User: The target is an MBG domain-containing protein from Algoriphagus aestuariicola, possibly just one domain of it, and the binder is a nanobody.

Target sequence: EGNLEITERAIEVTADDQTKVYGEADPALTYQITSGSLAFSDAFTGALGRDAGEDVGNYAITQGTLALSSNYDLSFVEGNLEIT

Starting nanobody: QVQLQESGGGLVQAGGSLTLSCAVSGLTFSIVTMGWFRQAPGKEREFVAAILWNSGRTYYTDSVKGRFTISRDNAKNTVFLQMNSLKPEDTAVYYCAATSRPSTYSISDELAYDYWGQGTQVTVSS

In silico complex, binder last:
């Protein structure tokens, strides 16, 4: 008697860097799948976030609530929003 | 109308080097990702390298890591592929690809890219 073991599917998501001018609304926060892939018709839930603030400066673009099921080993690489 | 124009292909002996370039014209919105794919005779087109436009982060298929380098010139909307230590197995038509939209496909997947060049032949002789 043998076993089939199903292990987590690795996937890496990297946030795109963004810029905006002081006083403007945030651009849409976006990401790319930079390693691995989604299986079947699986999809992300949630959304990216970012560090708070509107002054001129740099703010991390964060994973926020972006998630996949426990079938995935999701790695996230933060991006940067520059306010100029 | 968006157009991608590859150049730099040709015939080179094994161990040699080539630099491919790809310029984007007719674009009315920002590039998000650019990449290179290749297709050898009788094979499916495969991912070679990609660059995230704003951050400059680079990604490569395993067989070219350490030999190929993708880079870009933001001002000219141009991506480059420096190919060193070329092998006969690198012989293929090389395509540049671009997208101006976020995608739920991997950057190594052809479906992540909206715009494609016509391709340039690279032939590596032994």
């Amino acid at each position: 008697e043998g076993n089939l073991e199903i292990t987590e599917r690795a996937i890496e998501v990297t946030a795109d860097d963004q810029t905006k001018v002081y006083g403007e609304a945030d651009p849409a926060l976006t990401y790319q799948i930079t390693s691995g892939s989604l299986a079947f018709s699986d999809a992300f839930t949630g959304a990216l976030g970012r560090d708070a603030g509107e002054d001129v400066g740099n703010y991390a673009i964060t994973q926020g609530t972006l998630a996949l099921s426990s079938n995935y080993d999701l790695s996230f690489v933060e991006g940067n929003l520059e306010i100029t | 109308q968006v157009q991608l124009q590859e150049s730099g292909g040709g015939l080179v002996q094994a161990g040699g080097s080539l630099t491919l370039s790809c310029a984007v014209s007719g674009l009315t919105f920002s590039i998000v990702t650019m990449g290179w794919f290749r297709q050898a005779p009788g094979k499916e087109r495969e991912f070679v390298a990609a660059i995230l436009w704003n951050s400059g982060r680079t990604y490569y298929t395993d067989s070219v890591k350490g030999r190929f380098t993708i880079s870009r010139d933001n001002a000219k909307n141009t991506v480059f592929l420096q190919m060193n230590s070329l092998k006969p197995e690198d012989t293929a038509v090389y395509y540049c690809a671009a997208t101006s939209r976020p995608s739920t496909y991997s950057i190594s997947d052809e479906l992540a890219y909206d715009y494609w060049g016509q391709g340039t032949q690279v032939t590596v002789s032994s």

Where do they meet?

Advisor: Mainly along the target's strands, around T14 and Q32 to T34, and at neighboring loop residues D17 and T30. The nanobody reaches them chiefly through CDR2 and CDR3. Numbering is sequential along each chain, with no antibody scheme. Structures and outcomes alike are computed from modelled interfaces, not measured. Each variant is compared with the template, the best design so far.

User: Binder S55 grazes target D17, and Y105 grazes target I33. Binder I107 packs against target Q32 and T34 and shares a backbone hydrogen bond with I33. Is S55E with Y105F and I107D predicted to improve on the template?

Advisor: No, it is a large step backward, with no reliable pose. A carboxylate replacing the packed isoleucine may be costly, as may another near target D17, but their effects cannot be separated.

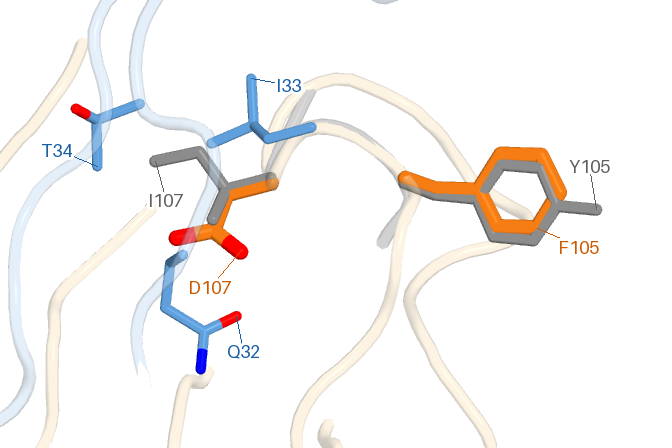
I107D and Y105F overlaid on the earlier pose near target Q32, I33 and T34, with old side chains gray, new ones orange and target residues blue. In every panel, a dashed line is a polar contact in that particular model; only those that persist from model to model count as bonds in the text.

User: Suppose only Y105F were present, at that light contact with target I33. Would the modelled binding be poorer?

Advisor: Yes, poorer. F105 still grazes I33, while binder L52 loses its packing on target Q32. How removing the hydroxyl would cause that is unclear.

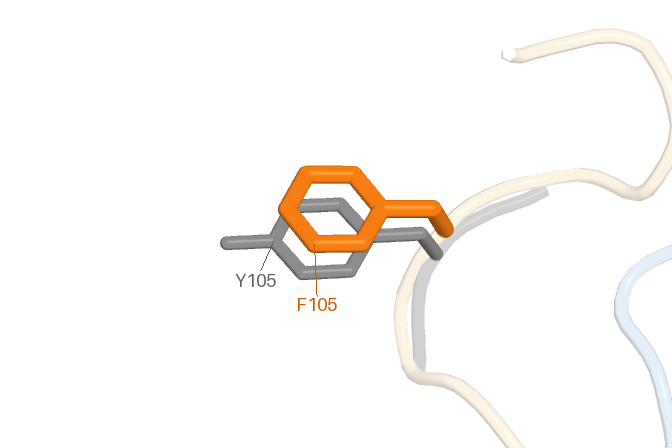
Y105F, with no target residue near enough to draw.

User: Binder S55 brushes target D17, Y59 packs on target T34, and S106 brushes target I33 and G36. Can a variant with S55D, Y59S and S106A out-bind the template in the prediction?

Advisor: No, it falls far short and has no convincing pose. Losing the tyrosine ring or placing an acid near D17 could be responsible, though no mutation is isolated.

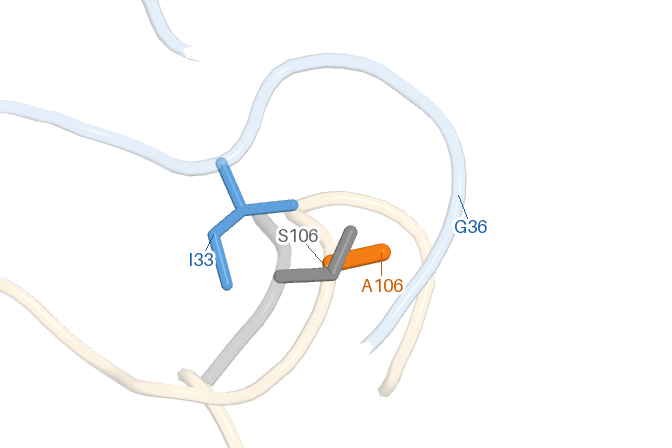
S106A beside target I33 and G36.

User: Binder P102, in CDR3, rests on target T30. State whether P102E is predicted to be favorable or unfavorable.

Advisor: Favorable, and it joins the template. E102 packs on target T30 and Y31 and hydrogen-bonds to the Y31 backbone. Binder R101 also gains a backbone hydrogen bond to target Q32. A longer polar side chain probably reaches a strand edge that proline cannot bond with.

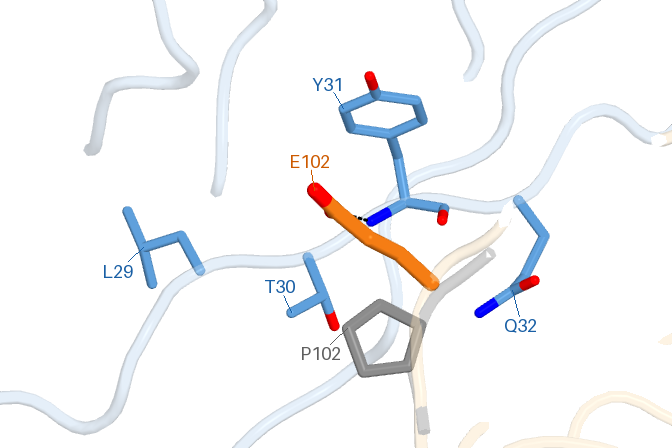
P102E with target L29, T30, Y31 and Q32.

User: Binder V32, in CDR1, packs against target Q32. Is V32L a predicted upgrade?

Advisor: Yes, an upgrade, and it is carried forward. Leucine packs on target D16 instead, so its extra reach may suit the space there.

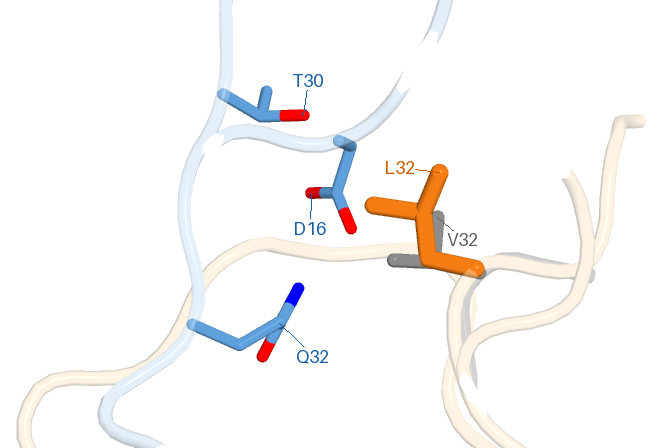
V32L among target D16, T30 and Q32.

User: Binder T99 has no stable target contact, T104 skims target I33 and L38, and Y105 skims I33. Would T99A with T104G and Y105F be a step backward in the model?

Advisor: No, more like standing still, so the template stays. Those light contacts persist, though binder R101 loses its bond to target Q32. These side chains may matter little, or their effects may cancel.

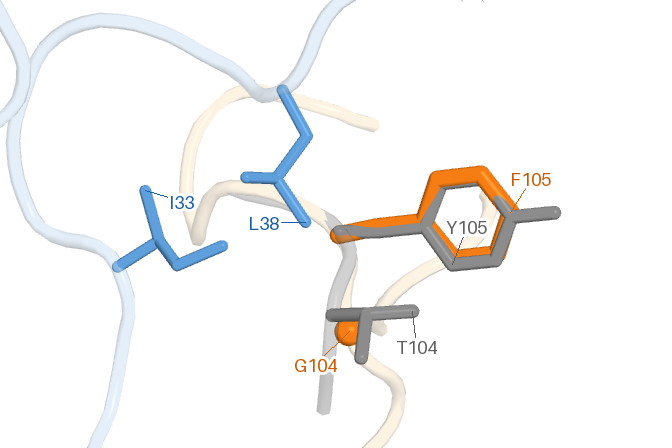
T104G and Y105F near target I33 and L38.

User: Binder T33 only just reaches target Q32. Is T33S predicted to be an improvement?

Advisor: No, roughly equal, and it is not kept. S33 and the backbone of binder L32 both hydrogen-bond to target Q32, and binder T104 packs on target L38. Losing the bond from binder R101 to Q32 may offset those gains.

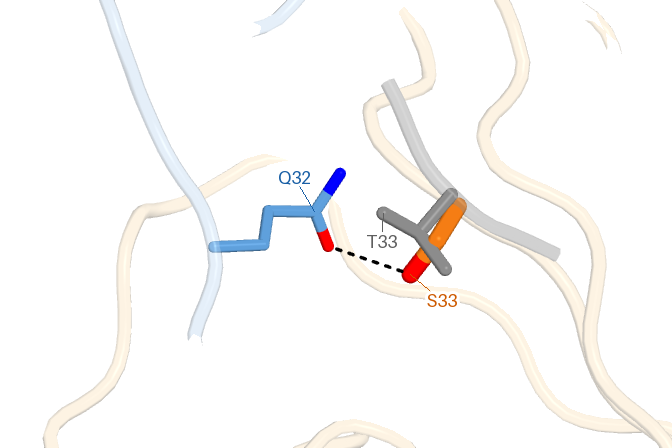
T33S next to target Q32.

User: Binder Y59 lies on target T34, Y105 grazes target I33, and I107 packs on target Q32 and T34 while bonding to the I33 backbone. Suppose Y59M, Y105M and I107Q were present. Would predicted binding be poorer?

Advisor: Yes, much poorer. Both methionines keep the old contacts, and Q107 keeps all but the packing on T34. Binder R57 gains a salt bridge with target E12 and packing on target T14. Weaker hydrophobic cover of T34 is a plausible cause, but no single mutation can be blamed.

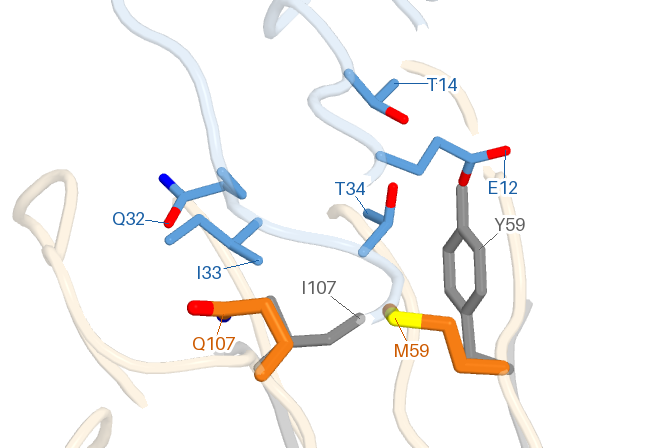
I107Q and Y59M with target E12, T14, Q32, I33 and T34.

User: Can Y59Q alone, replacing the ring on target T34, out-bind the template in the model?

Advisor: No, it falls far short. Q59 hydrogen-bonds to the T34 backbone, and binder R57 and T104 pack on target V77 and L38, respectively. Binder L52, however, loses target Q32. The ring's broad packing seems worth more than a new polar bond.

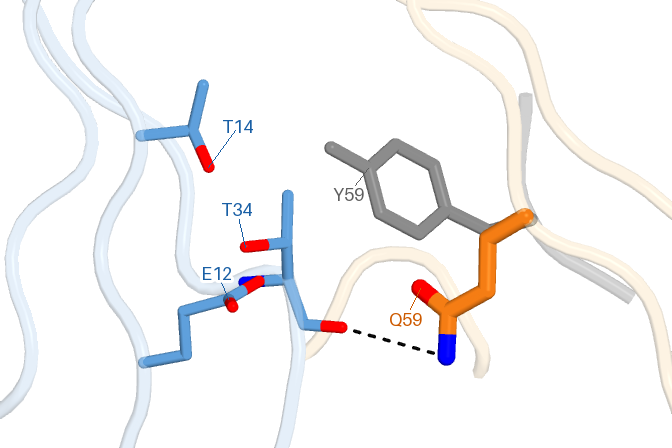
Y59Q near target E12, T14 and T34.

User: Binder T33 grazes target Q32, T99 has no lasting contact, and Y105 grazes target I33. State whether T33S, T99A and Y105F together are predicted to be favorable or unfavorable.

Advisor: Favorable, and all three enter the template. S33 and the binder L32 backbone bond to target Q32 as binder R101 lets go, while contacts at A99 and F105 are unchanged. T33S alone makes the same exchange and only ties, so the contacts do not explain why the combination does better.

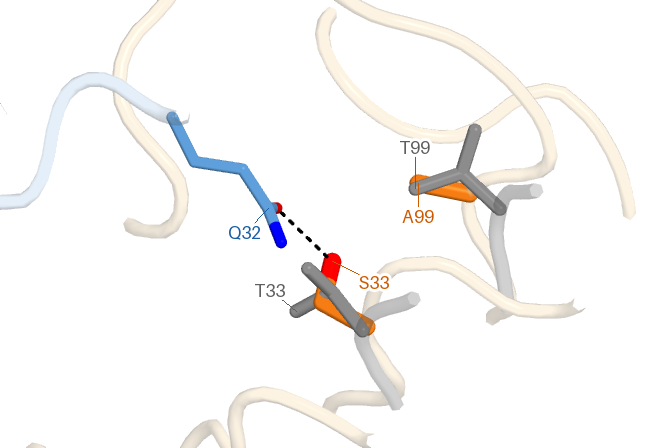
T33S and T99A, with target Q32.

User: Binder E102 packs on target T30 and Y31 and bonds to the Y31 backbone. Is E102Q an upgrade in the prediction?

Advisor: No, a sideways move, so E102 stays. Glutamine makes the same contacts, suggesting that length and hydrogen bonding matter here more than charge.

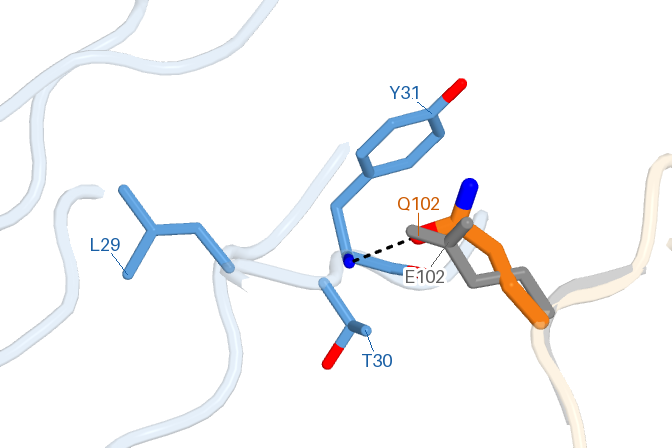
E102Q beside target L29, T30 and Y31.

User: Binder L32 bonds through its backbone to target Q32. Would L32F be a predicted step backward?

Advisor: Yes, modelled binding worsens greatly, and no dependable pose emerges. A rigid ring may be too bulky where leucine fits.

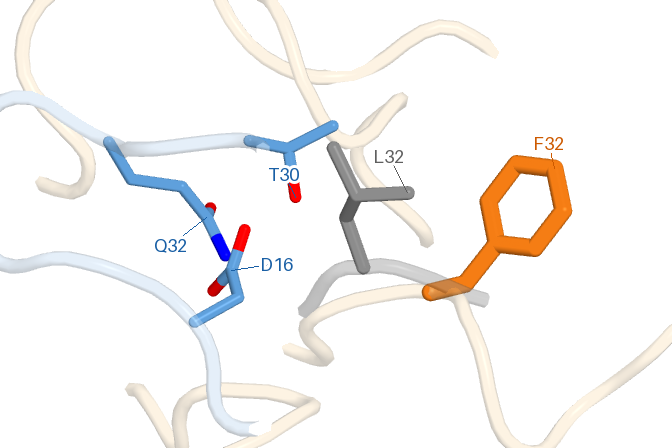
L32F overlaid on the earlier pose near target D16, T30 and Q32.

User: Binder S33 hydrogen-bonds to target Q32. Is the reversion S33T predicted to improve on the template?

Advisor: No, it is a step backward. Threonine merely grazes Q32, and the backbone bond from binder L32 disappears too. Its extra methyl may hinder the close approach. Serine therefore helps in this template, although it is neutral in the earlier one.

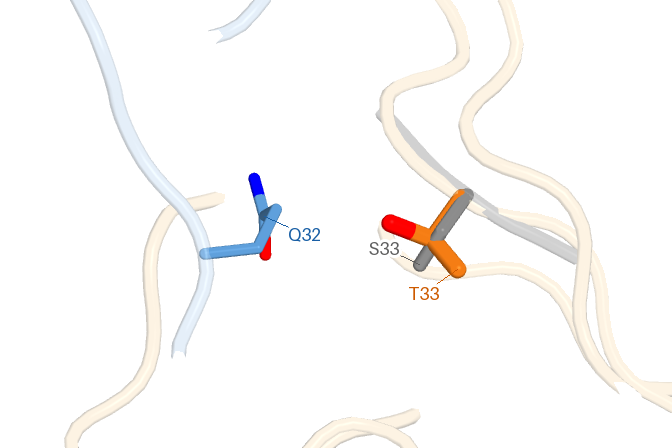
S33T beside target Q32.

User: Binder L52, in CDR2, packs across target T14, Q32 and T34. Suppose L52Q were present. Would the computed binding be poorer?

Advisor: Yes, far poorer. Q52 hydrogen-bonds to target D16 and the T14 backbone, and both it and binder R57 pack on T14. But it leaves Q32 and T34, and binder I107 loses Q32 as well. Leucine probably holds together a packed patch that polar bonds cannot replace.

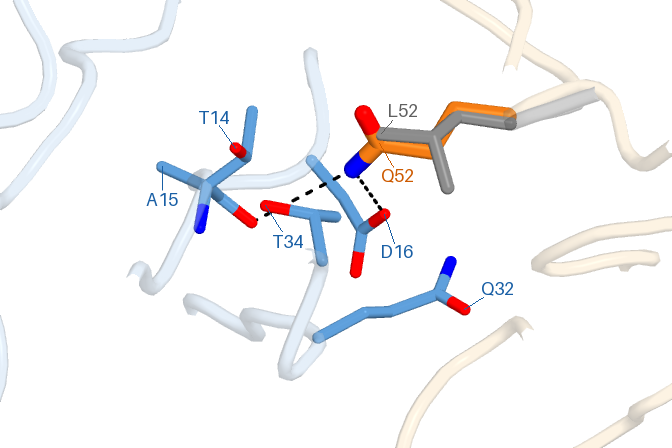
L52Q among target T14, D16, Q32 and T34.

User: Binder S103 lightly touches target I33. Can S103A out-bind the template in the prediction?

Advisor: No, it falls short. Alanine packs on target Y31 and Q32, but binder E102 loses its bond to the Y31 backbone. The serine may help hold CDR3 in position for that bond.

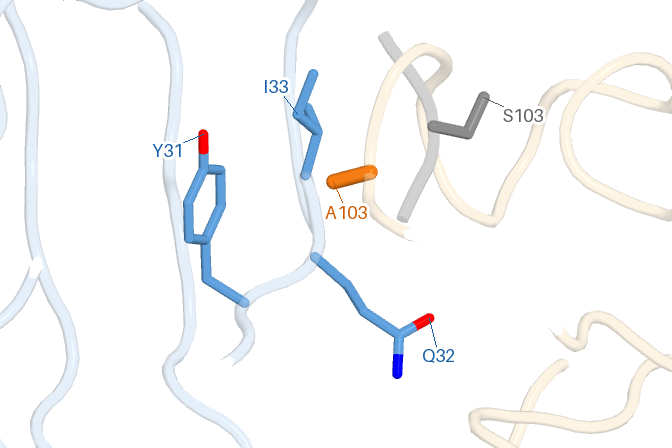
S103A near target Y31, Q32 and I33.

User: Binder L32 has its backbone bond to target Q32, F105 skims target I33, and S106 skims target I33 through G36. State whether L32K with F105V and S106L is predicted to be favorable or unfavorable.

Advisor: Strongly unfavorable, with no trustworthy pose. A charge at binder position 32 or crowding at 106 might contribute, but neither is tested alone.

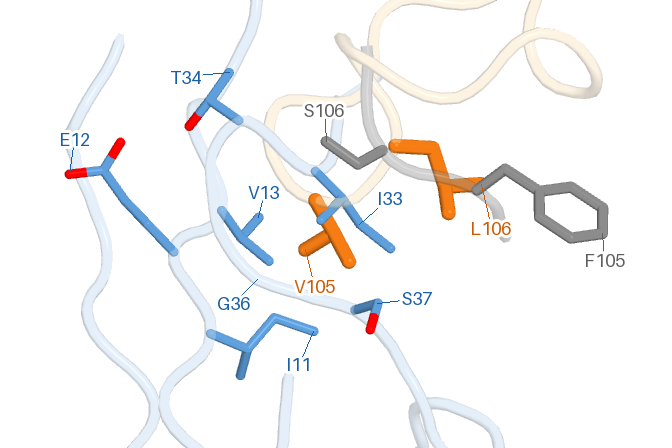
S106L and F105V overlaid on the earlier pose near target I33, T34, G36 and S37.

User: Binder R57 makes glancing contact with target T14, V77 and E78. Is R57Y a predicted upgrade?

Advisor: No, a large downgrade, even though tyrosine packs on T14. Arginine's positive charge may complement nearby target E12 and E78, although the template shows no steady salt bridge there.

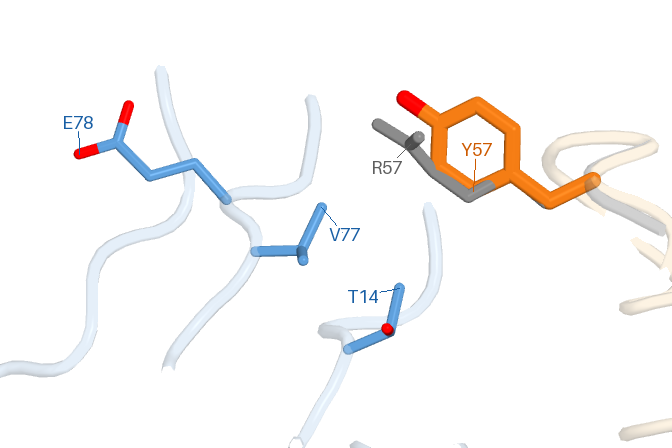
R57Y with target T14, V77 and E78.

User: Which design comes out best overall?

Advisor: The one carrying V32L, T33S, T99A, P102E and Y105F. It is predicted to bind far better than the starting nanobody, with a confidently modelled interface.

Its sequence: QVQLQESGGGLVQAGGSLTLSCAVSGLTFSILSMGWFRQAPGKEREFVAAILWNSGRTYYTDSVKGRFTISRDNAKNTVFLQMNSLKPEDTAVYYCAAASRESTFSISDELAYDYWGQGTQVTVSS

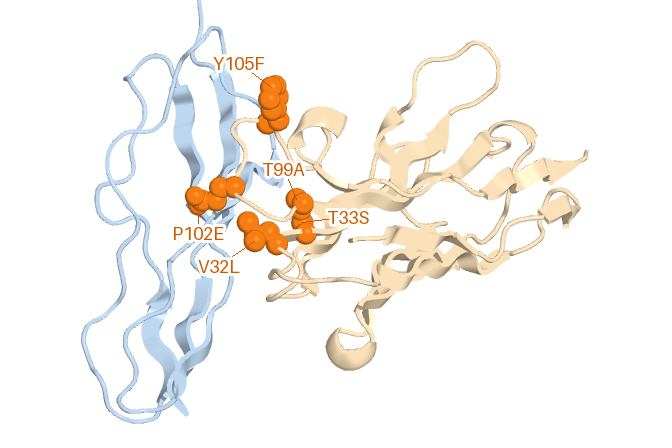
The final complex, with the target pale blue, the binder pale orange and side chains that differ from the start as orange spheres.

User: What does this target want from a binder?

Advisor: The predictions favor hydrophobic and aromatic packing over target T14, Q32 and T34, supplied by binder L52, Y59 and I107, with I107 also bonding to the target I33 backbone. Binder N54 and S55 rest on target D17, and T104 on target L38.

They also favor glutamate or glutamine at binder position 102 to reach the target Y31 backbone, and serine at 103. In CDR1, they prefer leucine at 32 and, alongside A99 and F105, serine at 33, both bonding to target Q32. Arginine is worth keeping at binder position 57 despite its light contacts.

They argue against an aromatic ring at binder position 32 or 57, and against trading the packing at 52 or 59 for hydrogen bonds. Acids at 55 and polar residues at 107 also look risky, though they appear only alongside other mutations.